Design review of a minibinder for a DUF2147 domain-containing protein

The binder covers a surface of a DUF2147 domain-containing protein from Pseudomonadota that is built from strands, short helical segments and loops, with nonpolar side chains lying among arginines. The binder has 82 residues and three helices, and meets this surface with all three and with its C-terminal tail. Nothing here is measured in an experiment: both the structures and the binding effects are computational predictions.

Target sequence: MTRLLPKLLLLMLSAMIALPGHAENELAGYWQHESDPVWIEMQPEADQGVMLRNDNRPDRVGFLVVTDLEASEDPNAWSAQVFAARLGEYRKADITLSSDDRMVFTVKVGFMRRSVEWRRVSEVPPAPNDA

Starting binder sequence: DDDDEELEALLDEIARVDSIMESVEKKLADENPSEEERRKLRRLMRRLERQMQRLKRRFERLMRRFRRRGLSTRLVDDLIGF

Structure prediction before any mutation:
Amino acid sequence: MTRLLPKLLLLMLSAMIALPGHAENELAGYWQHESDPVWIEMQPEADQGVMLRNDNRPDRVGFLVVTDLEASEDPNAWSAQVFAARLGEYRKADITLSSDDRMVFTVKVGFMRRSVEWRRVSEVPPAPNDA
Amino acid sequence: DDDDEELEALLDEIARVDSIMESVEKKLADENPSEEERRKLRRLMRRLERQMQRLKRRFERLMRRFRRRGLSTRLVDDLIGF
């Protein structure tokens, strides 16, 4: 009897420990471009990413920057279509979480591969023209 | 300037050819083309691959010129913009 109680407690602890880890590696949330005044919301439950703020092109707010988002075998990697506004079209991209607050889009254009880096933010600040 | 315009035009052409190549790949993979259509698509793909190799050689020459002249390659770094 007494030898079973410690094993049951260990099993319960193991189950509890396994649950919380996924929240820190979620793609969902708000992301700021590393260098440009661009913010997006990643919405993996809807297979998309939406532009929430772009100070250089405020006309692009609401645009679907990411579509067809699909999970991969790697829990830190997705495939998607990313809109390359300079090129005027969606391109296949790999999306990876390099850490809990760093996201990278990798896009192939012919023989070239280009990376776009994003940092997680807790909220998207309002645009400066809000009074 | 003329060098930045040349680089921009080359990057645009690379992107255009790549887009056509992706369209051809999708047709071959997803649309179950007839044998005749498949041969035509494969012939087109070989032509596009040769064109991309010419663009790659052009790009490599242009990058050597940029290095010799000390010009910024930021346009390549920022190829994907939002």
């Amino acid at each position: 009897m007494t030898r079973l109680l410690p094993k049951l407690l260990l099993l319960m602890l193991s189950a509890m420990i396994a649950l919380p880890g996924h929240a820190e590696n979620e793609l969902a949330g708000y992301w700021q471009h590393e260098s440009d005044p661009v913010w997006i919301e990643m919405q993996p439950e809807a297979d998309q990413g939406v532009m929430l703020r772009n100070d250089n092109r405020p006309d692009r707010v609401g645009f679907l920057v990411v579509t067809d988002l699909e999970a991969s075998e790697d829990p830190n990697a997705w495939s998607a279509q990313v809109f390359a506004a300079r090129l005027g079209e969606y391109r296949k991209a790999d999306i990876t979480l390099s850490s809990d607050d760093r996201m990278v889009f990798t896009v192939k254009v012919g023989f070239m591969r280009r990376s776009v880096e994003w940092r997680r933010v807790s909220e998207v600040p309002p645009a400066p023209n809000d009074a | 300037d003329d060098d930045d315009e040349e680089l921009e035009a080359l990057l645009d052409e690379i992107a255009r050819v790549d887009s056509i190549m992706e369209s051809v790949e999708k047709k071959l993979a997803d649309e179950n083309p007839s044998e005749e259509e498949r041969r035509k698509l494969r012939r087109l793909m070989r032509r596009l691959e040769r064109q991309m190799q010419r663009l790659k050689r052009r790009f490599e020459r242009l990058m050597r010129r940029f290095r010799r002249r000390g010009l910024s390659t930021r346009l390549v770094d920022d190829l994907i913009g939002f």

Each trial applies its changes to the best design so far, called the template, and is compared with it. All changes are in the binder.

Trial 1. L11F/A15Y/K56R/D77E makes predicted binding much weaker. In helix 1, Phe11 keeps the leucine's contact with target Met112, while Tyr15 spreads over target Arg86, Leu87 and Val109 and loses the alanine's backbone hydrogen bond to Arg91. Arg56 still meets target Phe111, but Glu77 trades a salt bridge with target Arg114 for a backbone hydrogen bond. The tail's backbone bonds are also disturbed. The larger side chains may crowd the interface, though no single change can be blamed.

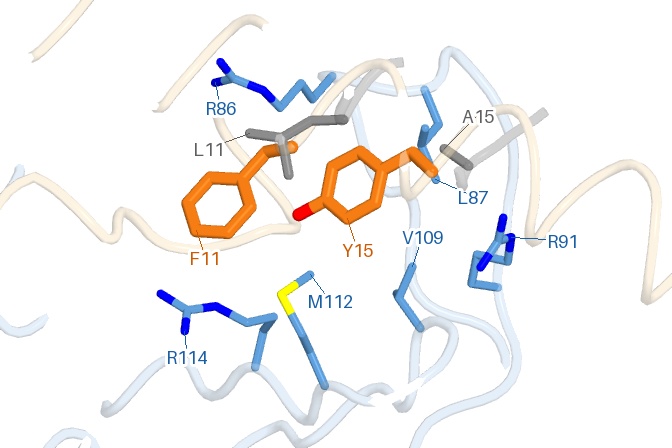
A15Y and L11F near target Arg86, Leu87, Arg91 and Met112, with old side chains in gray, new ones in orange and target residues in blue. Only one of the repeated predictions is pictured each time, with dashes for its possible hydrogen bonds; some don't hold up in repeat predictions, and the text doesn't count them.

Trial 2. I80V leaves predicted binding about the same. The shorter tail residue keeps its contacts with target Val107, Arg114 and Val116 and gives up Ala84, suggesting that the isoleucine's extra reach adds little. The template keeps Ile80.

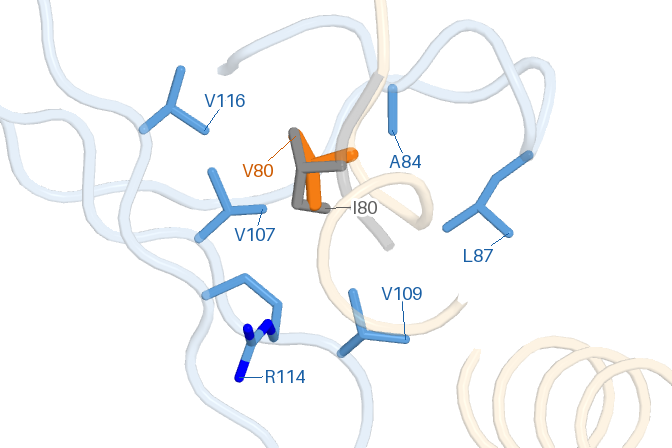
I80V among target Ala84, Val107, Arg114 and Val116.

Trial 3. With E22S, predicted binding is essentially unchanged. Neither glutamate nor serine at this helix 1 position makes lasting contact with the target, and the change is not kept.

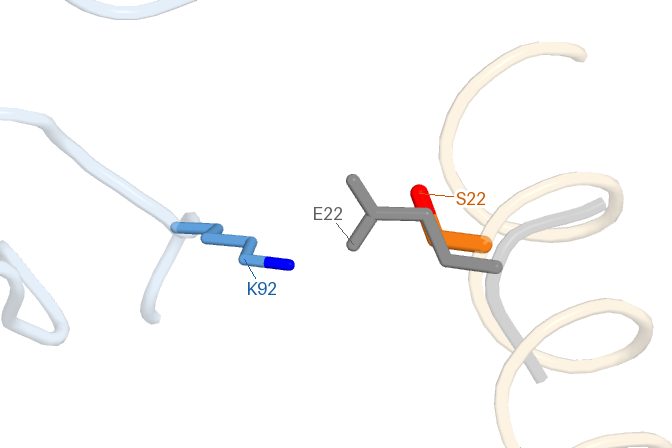
E22S beside target Lys92.

Trial 4. I14W/A15Y/S19R/V76Q gives far weaker predicted binding, and the variant cannot be placed reliably on the target. In the template, binder Ile14 lies against target Phe111 and Met112, Ala15 against Leu87, and Ser19 at the edge of Glu89 and Arg91, while Val76 makes a backbone hydrogen bond to Arg114. Large rings at 14 and 15 could hold helix 1 off the surface, but their effect is not separated from the other changes.

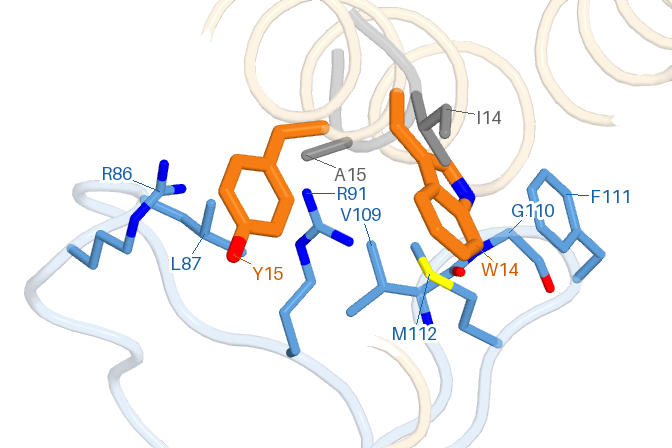
A15Y and I14W overlaid on the template's pose, near target Leu87, Val109, Phe111 and Met112.

Trial 5. For D18S/I80V/G81D/F82P, predicted binding is stronger, and this becomes the template. Ser18 replaces the aspartate's salt bridge to target Arg91 with a hydrogen bond, still touching Val109 and bonding to the Gly110 backbone. In the tail, Val80 contacts target Val107 and Arg114. Asp81 keeps the backbone pairing with target Ala85 and adds a hydrogen bond to His33, although it sits near the like charge of Asp36. Pro82 retains only target Val65 and Trp118 from the phenylalanine's broad contacts. A stiffer tail, with glycine gone and proline added, may offset that loss, but the gain belongs to the set as a whole.

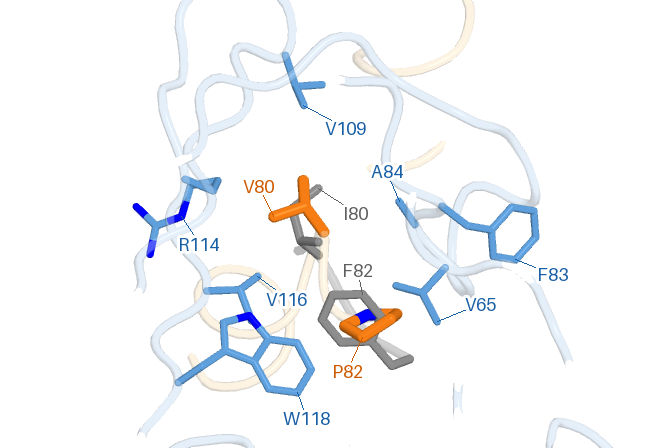
F82P and I80V with target Val65, Arg114, Val116 and Trp118.

Trial 6. I20K makes no appreciable difference to predicted binding and is not kept. This helix 1 position stays clear of the target with either side chain. The salt bridge from binder Glu8 to target Arg86 disappears, which hints that it is not essential.

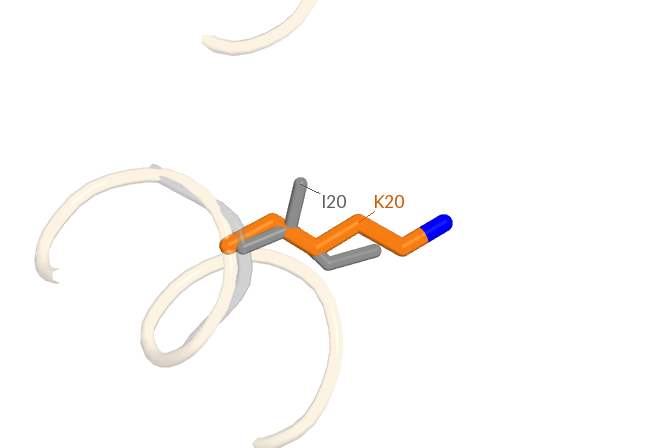
I20K, with no target residue near enough to draw.

Trial 7. Predicted binding is much weaker with E8L/L11F. Leu8 rests against target Arg86 but cannot form the glutamate's salt bridge. Phe11 reaches target Val109 and Met112, where the leucine only brushes Met112. Meanwhile binder Ser18 loses Val109, and binder Leu79 loses both Leu87 and Val109. The ring may displace these neighbors from the nonpolar patch, though E8L could share responsibility.

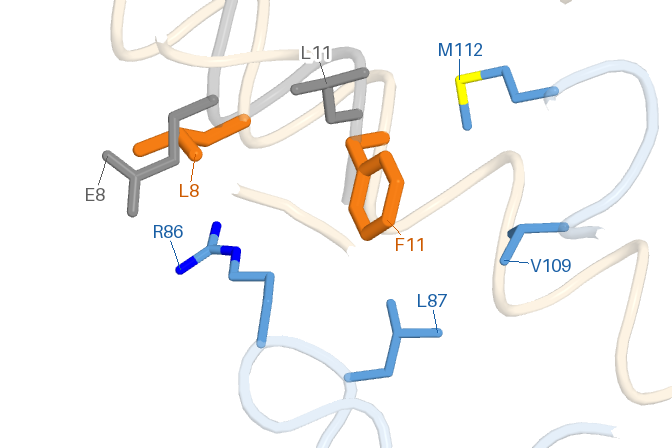
L11F and E8L near target Arg86, Leu87, Val109 and Met112.

Trial 8. S18R/S19Y/F59I/D77Q leaves predicted binding far weaker, with no dependable model of the complex. The changes remove Ser18's hydrogen bonding to target Arg91 and Gly110, and the Phe59 ring that helix 2 sets against target Phe111 and Met112. Binder Ser19 and Asp77 are only marginally involved in the template. An arginine at 18 would bring bulk and positive charge next to target Arg91, one plausible cause among several.

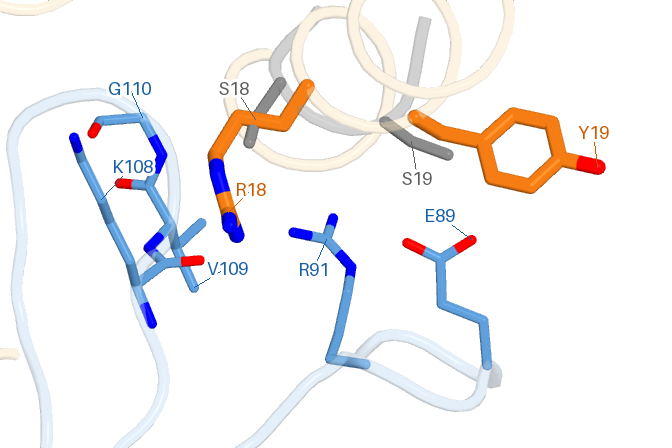
S18R and S19Y overlaid on the template's pose, near target Glu89, Arg91, Val109 and Gly110.

Trial 9. P82L results in weaker predicted binding. Like proline, the terminal leucine contacts target Val65 and Trp118, and it adds a backbone hydrogen bond to Arg60. Elsewhere, binder Ser19 gains a hydrogen bond to target Glu89, while binder Leu79 loses contact with Arg114. These contacts do not clearly explain the result. Proline's restraint of the tail may be worth more than the added bonds, and Pro82 stays.

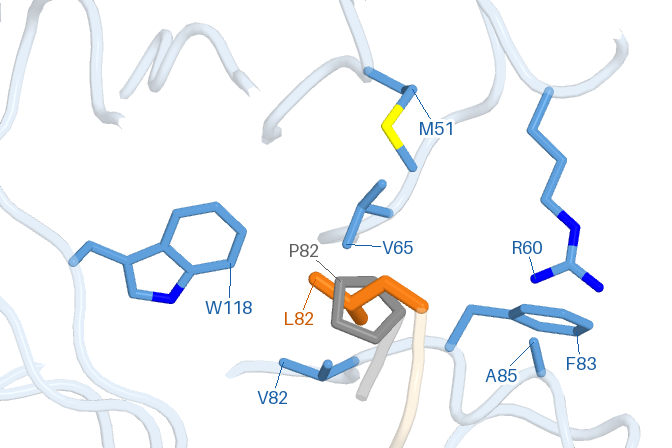
P82L with target Arg60, Val65 and Trp118.

Trial 10. With S18T/K56W, predicted binding is much weaker, and the binder's position becomes uncertain. Threonine keeps a hydroxyl but adds a branch where Ser18 fits among target Arg91, Val109 and Gly110. Tryptophan puts a rigid ring where the flexible Lys56 of helix 2 lies along target Phe111. Either could crowd this target loop.

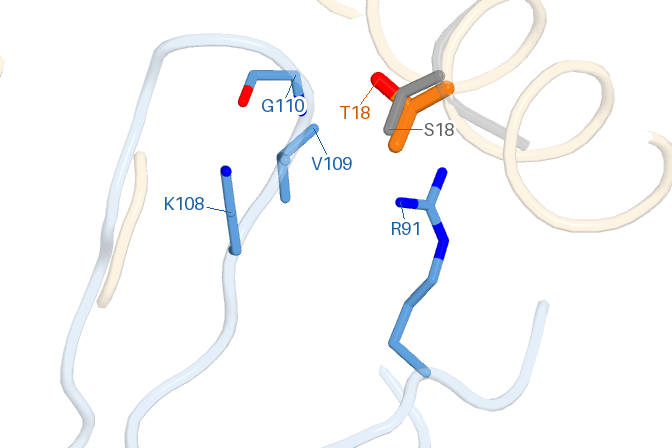
S18T overlaid on the template's pose, near target Arg91, Val109 and Gly110.

Trial 11. D12L gives stronger predicted binding and is carried forward. Asp12 of helix 1 forms a salt bridge with target Arg86 in the starting design, but has no persistent partner in the current template. Leucine only grazes target Arg86 and Leu87, so direct contact explains little. The benefit may come from removing an unpaired charge beside a nonpolar patch, or from leucine's greater tendency to form a helix.

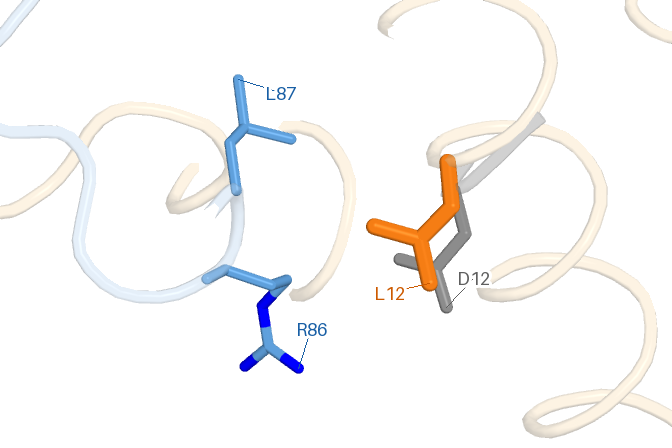
D12L beside target Arg86 and Leu87.

Trial 12. Predicted binding is far weaker for L12E/I14M/A15S/D81K, and no trustworthy placement emerges. Position 12 regains a charge, and a polar serine replaces Ala15 against target Leu87. A flexible methionine replaces Ile14 against target Val109, Phe111 and Met112. Lys81 might suit target Asp36, but it removes the aspartate that bonds to His33. A more polar face on helix 1 is a possible cause, although no change is isolated.

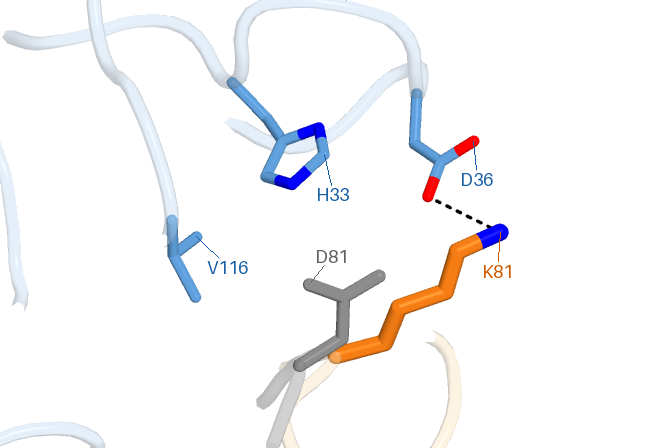
D81K near target His33, Asp36 and Val116.

Trial 13. L11I makes predicted binding weaker. In this template Leu11 sits against target Met112, whereas isoleucine loses that contact and only skims Leu87. Binder Val76 also loses its nonpolar contact with target Arg114. Since the two side chains are the same size, shape probably matters: isoleucine branches closer to the backbone and seems less able to reach Met112. Leu11 stays.

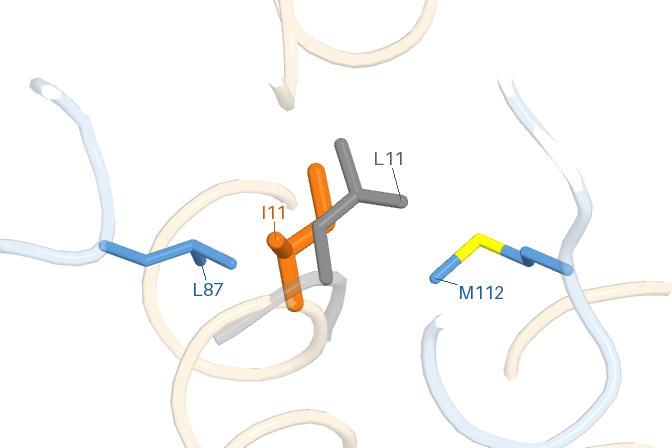
L11I with target Leu87 and Met112.

Trial 14. Predicted binding holds about level with E22Q. Binder Glu22 now forms a salt bridge with target Arg91, while glutamine makes only glancing contact with Arg91 and Lys108. The bridge apparently contributes little, perhaps because it is exposed to water. The template keeps Glu22.

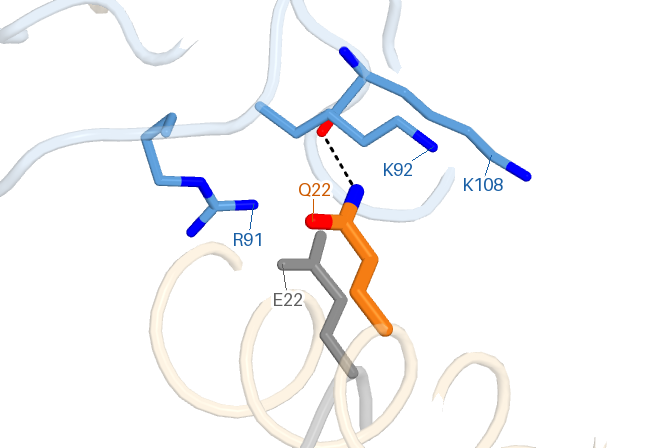
E22Q near target Arg91, Lys92 and Lys108.

Trial 15. S23A/R69K has no clear effect on predicted binding. Position 23 in helix 1 and position 69 in helix 2 engage the target neither before nor after, and neither change is kept.

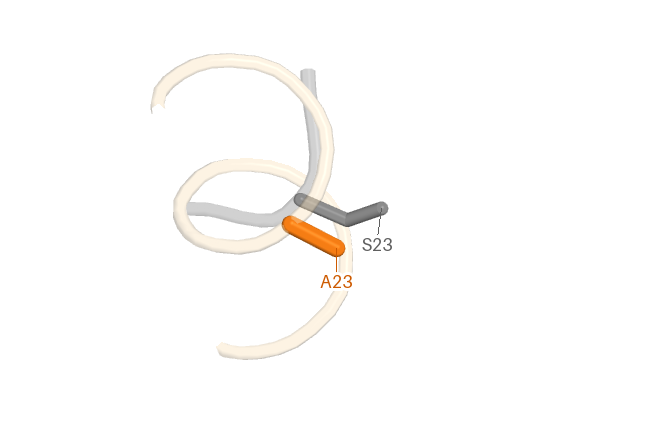
S23A, with no target residue near enough to draw.

Trial 16. L11Y/S18Y/L75F/V80N yields much weaker predicted binding. Tyr11 spreads from target Met112 to Leu87, Val109 and Arg114, and Phe75 moves from the fringe of Arg86 to Met112 and Arg114. Tyr18 touches target Val109 and Gly110 but lacks the serine's hydrogen bonds, and polar Asn80 gives up the valine's contacts with Val107 and Arg114. The binder shifts, gaining contacts through Glu8 and Leu12 while losing some through Met52, Val76 and Leu79. The new rings may force a poorer fit, with the polar tail residue adding to the cost.

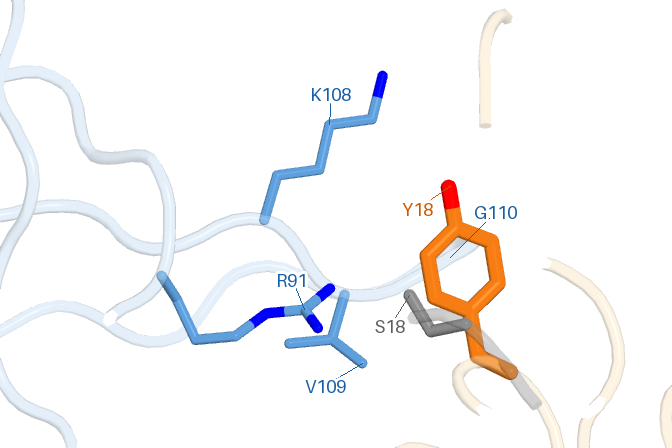
S18Y with target Arg91, Lys108, Val109 and Gly110.

Trial 17. With L75M/D78R, predicted binding is stronger, and both changes are kept. In helix 3, Met75 lies against target Arg86, which leucine scarcely reaches. Asp78 has no regular partner, whereas Arg78 forms a hydrogen bond with target Ser35 and a salt bridge with Asp36. Binder Val76 loses its nonpolar contact with target Arg114. The new positive charge may also ease repulsion between binder Asp81 and target Asp36, but either change could account for the gain.

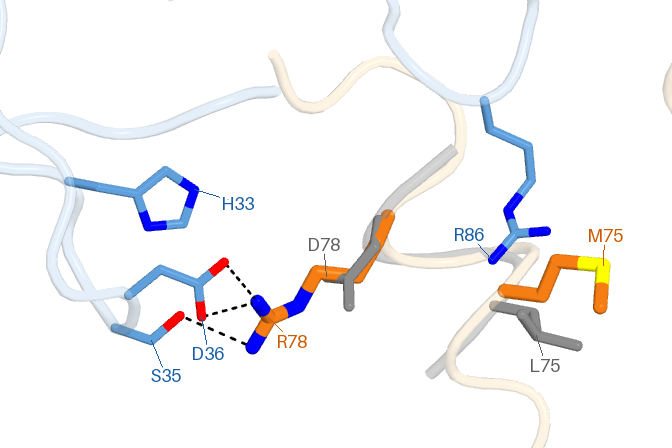
D78R and L75M with target His33, Ser35, Asp36 and Arg86.

The design from trial 17 is the best overall. It carries D12L/D18S/L75M/D78R/I80V/G81D/F82P, its predicted binding is far stronger than that of the starting design, and its interface is modelled with confidence.

Final binder sequence: DDDDEELEALLLEIARVSSIMESVEKKLADENPSEEERRKLRRLMRRLERQMQRLKRRFERLMRRFRRRGLSTRMVDRLVDP

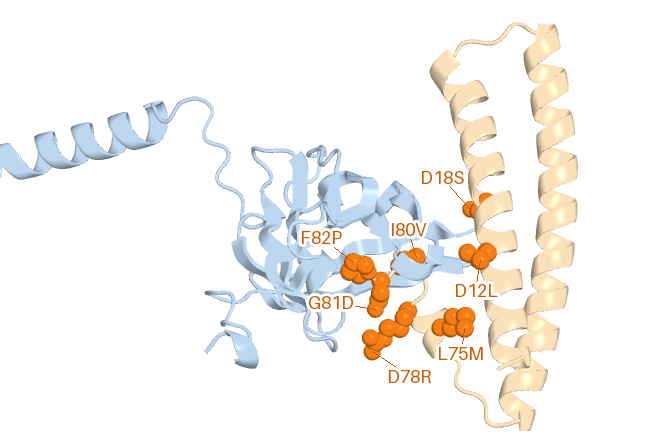
The final complex, with the target in pale blue, the binder in pale orange and side chains that differ from the start as orange spheres.

The predictions favor a close, mostly nonpolar fit over target Leu87, Val109, Phe111 and Met112. Binder Leu11, Leu12, Ile14 and Ala15 supply it from helix 1, Met52, Lys56 and Phe59 from helix 2, and Leu79 from the tail. Single changes support leucine over isoleucine at 11 and leucine over aspartate at 12. Position 18 appears to suit a small hydrogen-bonding residue, with serine engaging target Arg91 and the Gly110 backbone.

At the binder's C-terminal end, the predictions favor valine or isoleucine at 80 against target Val107 and Arg114, and proline over leucine at 82 against Val65 and Trp118. Met75 against target Arg86, Arg78 facing Ser35 and Asp36, and Asp81 bonding to His33 and Ala85 are supported only in combination with other changes. The changes tried at binder positions 20, 22, 23 and 69 matter little, even where a salt bridge is lost.

The main thing to avoid is added bulk on the contact face of helix 1. Every variant with an aromatic residue at 11, 14, 15 or 18, or anything larger than the template's serine at 18, has much weaker predicted binding, although each also carries other changes.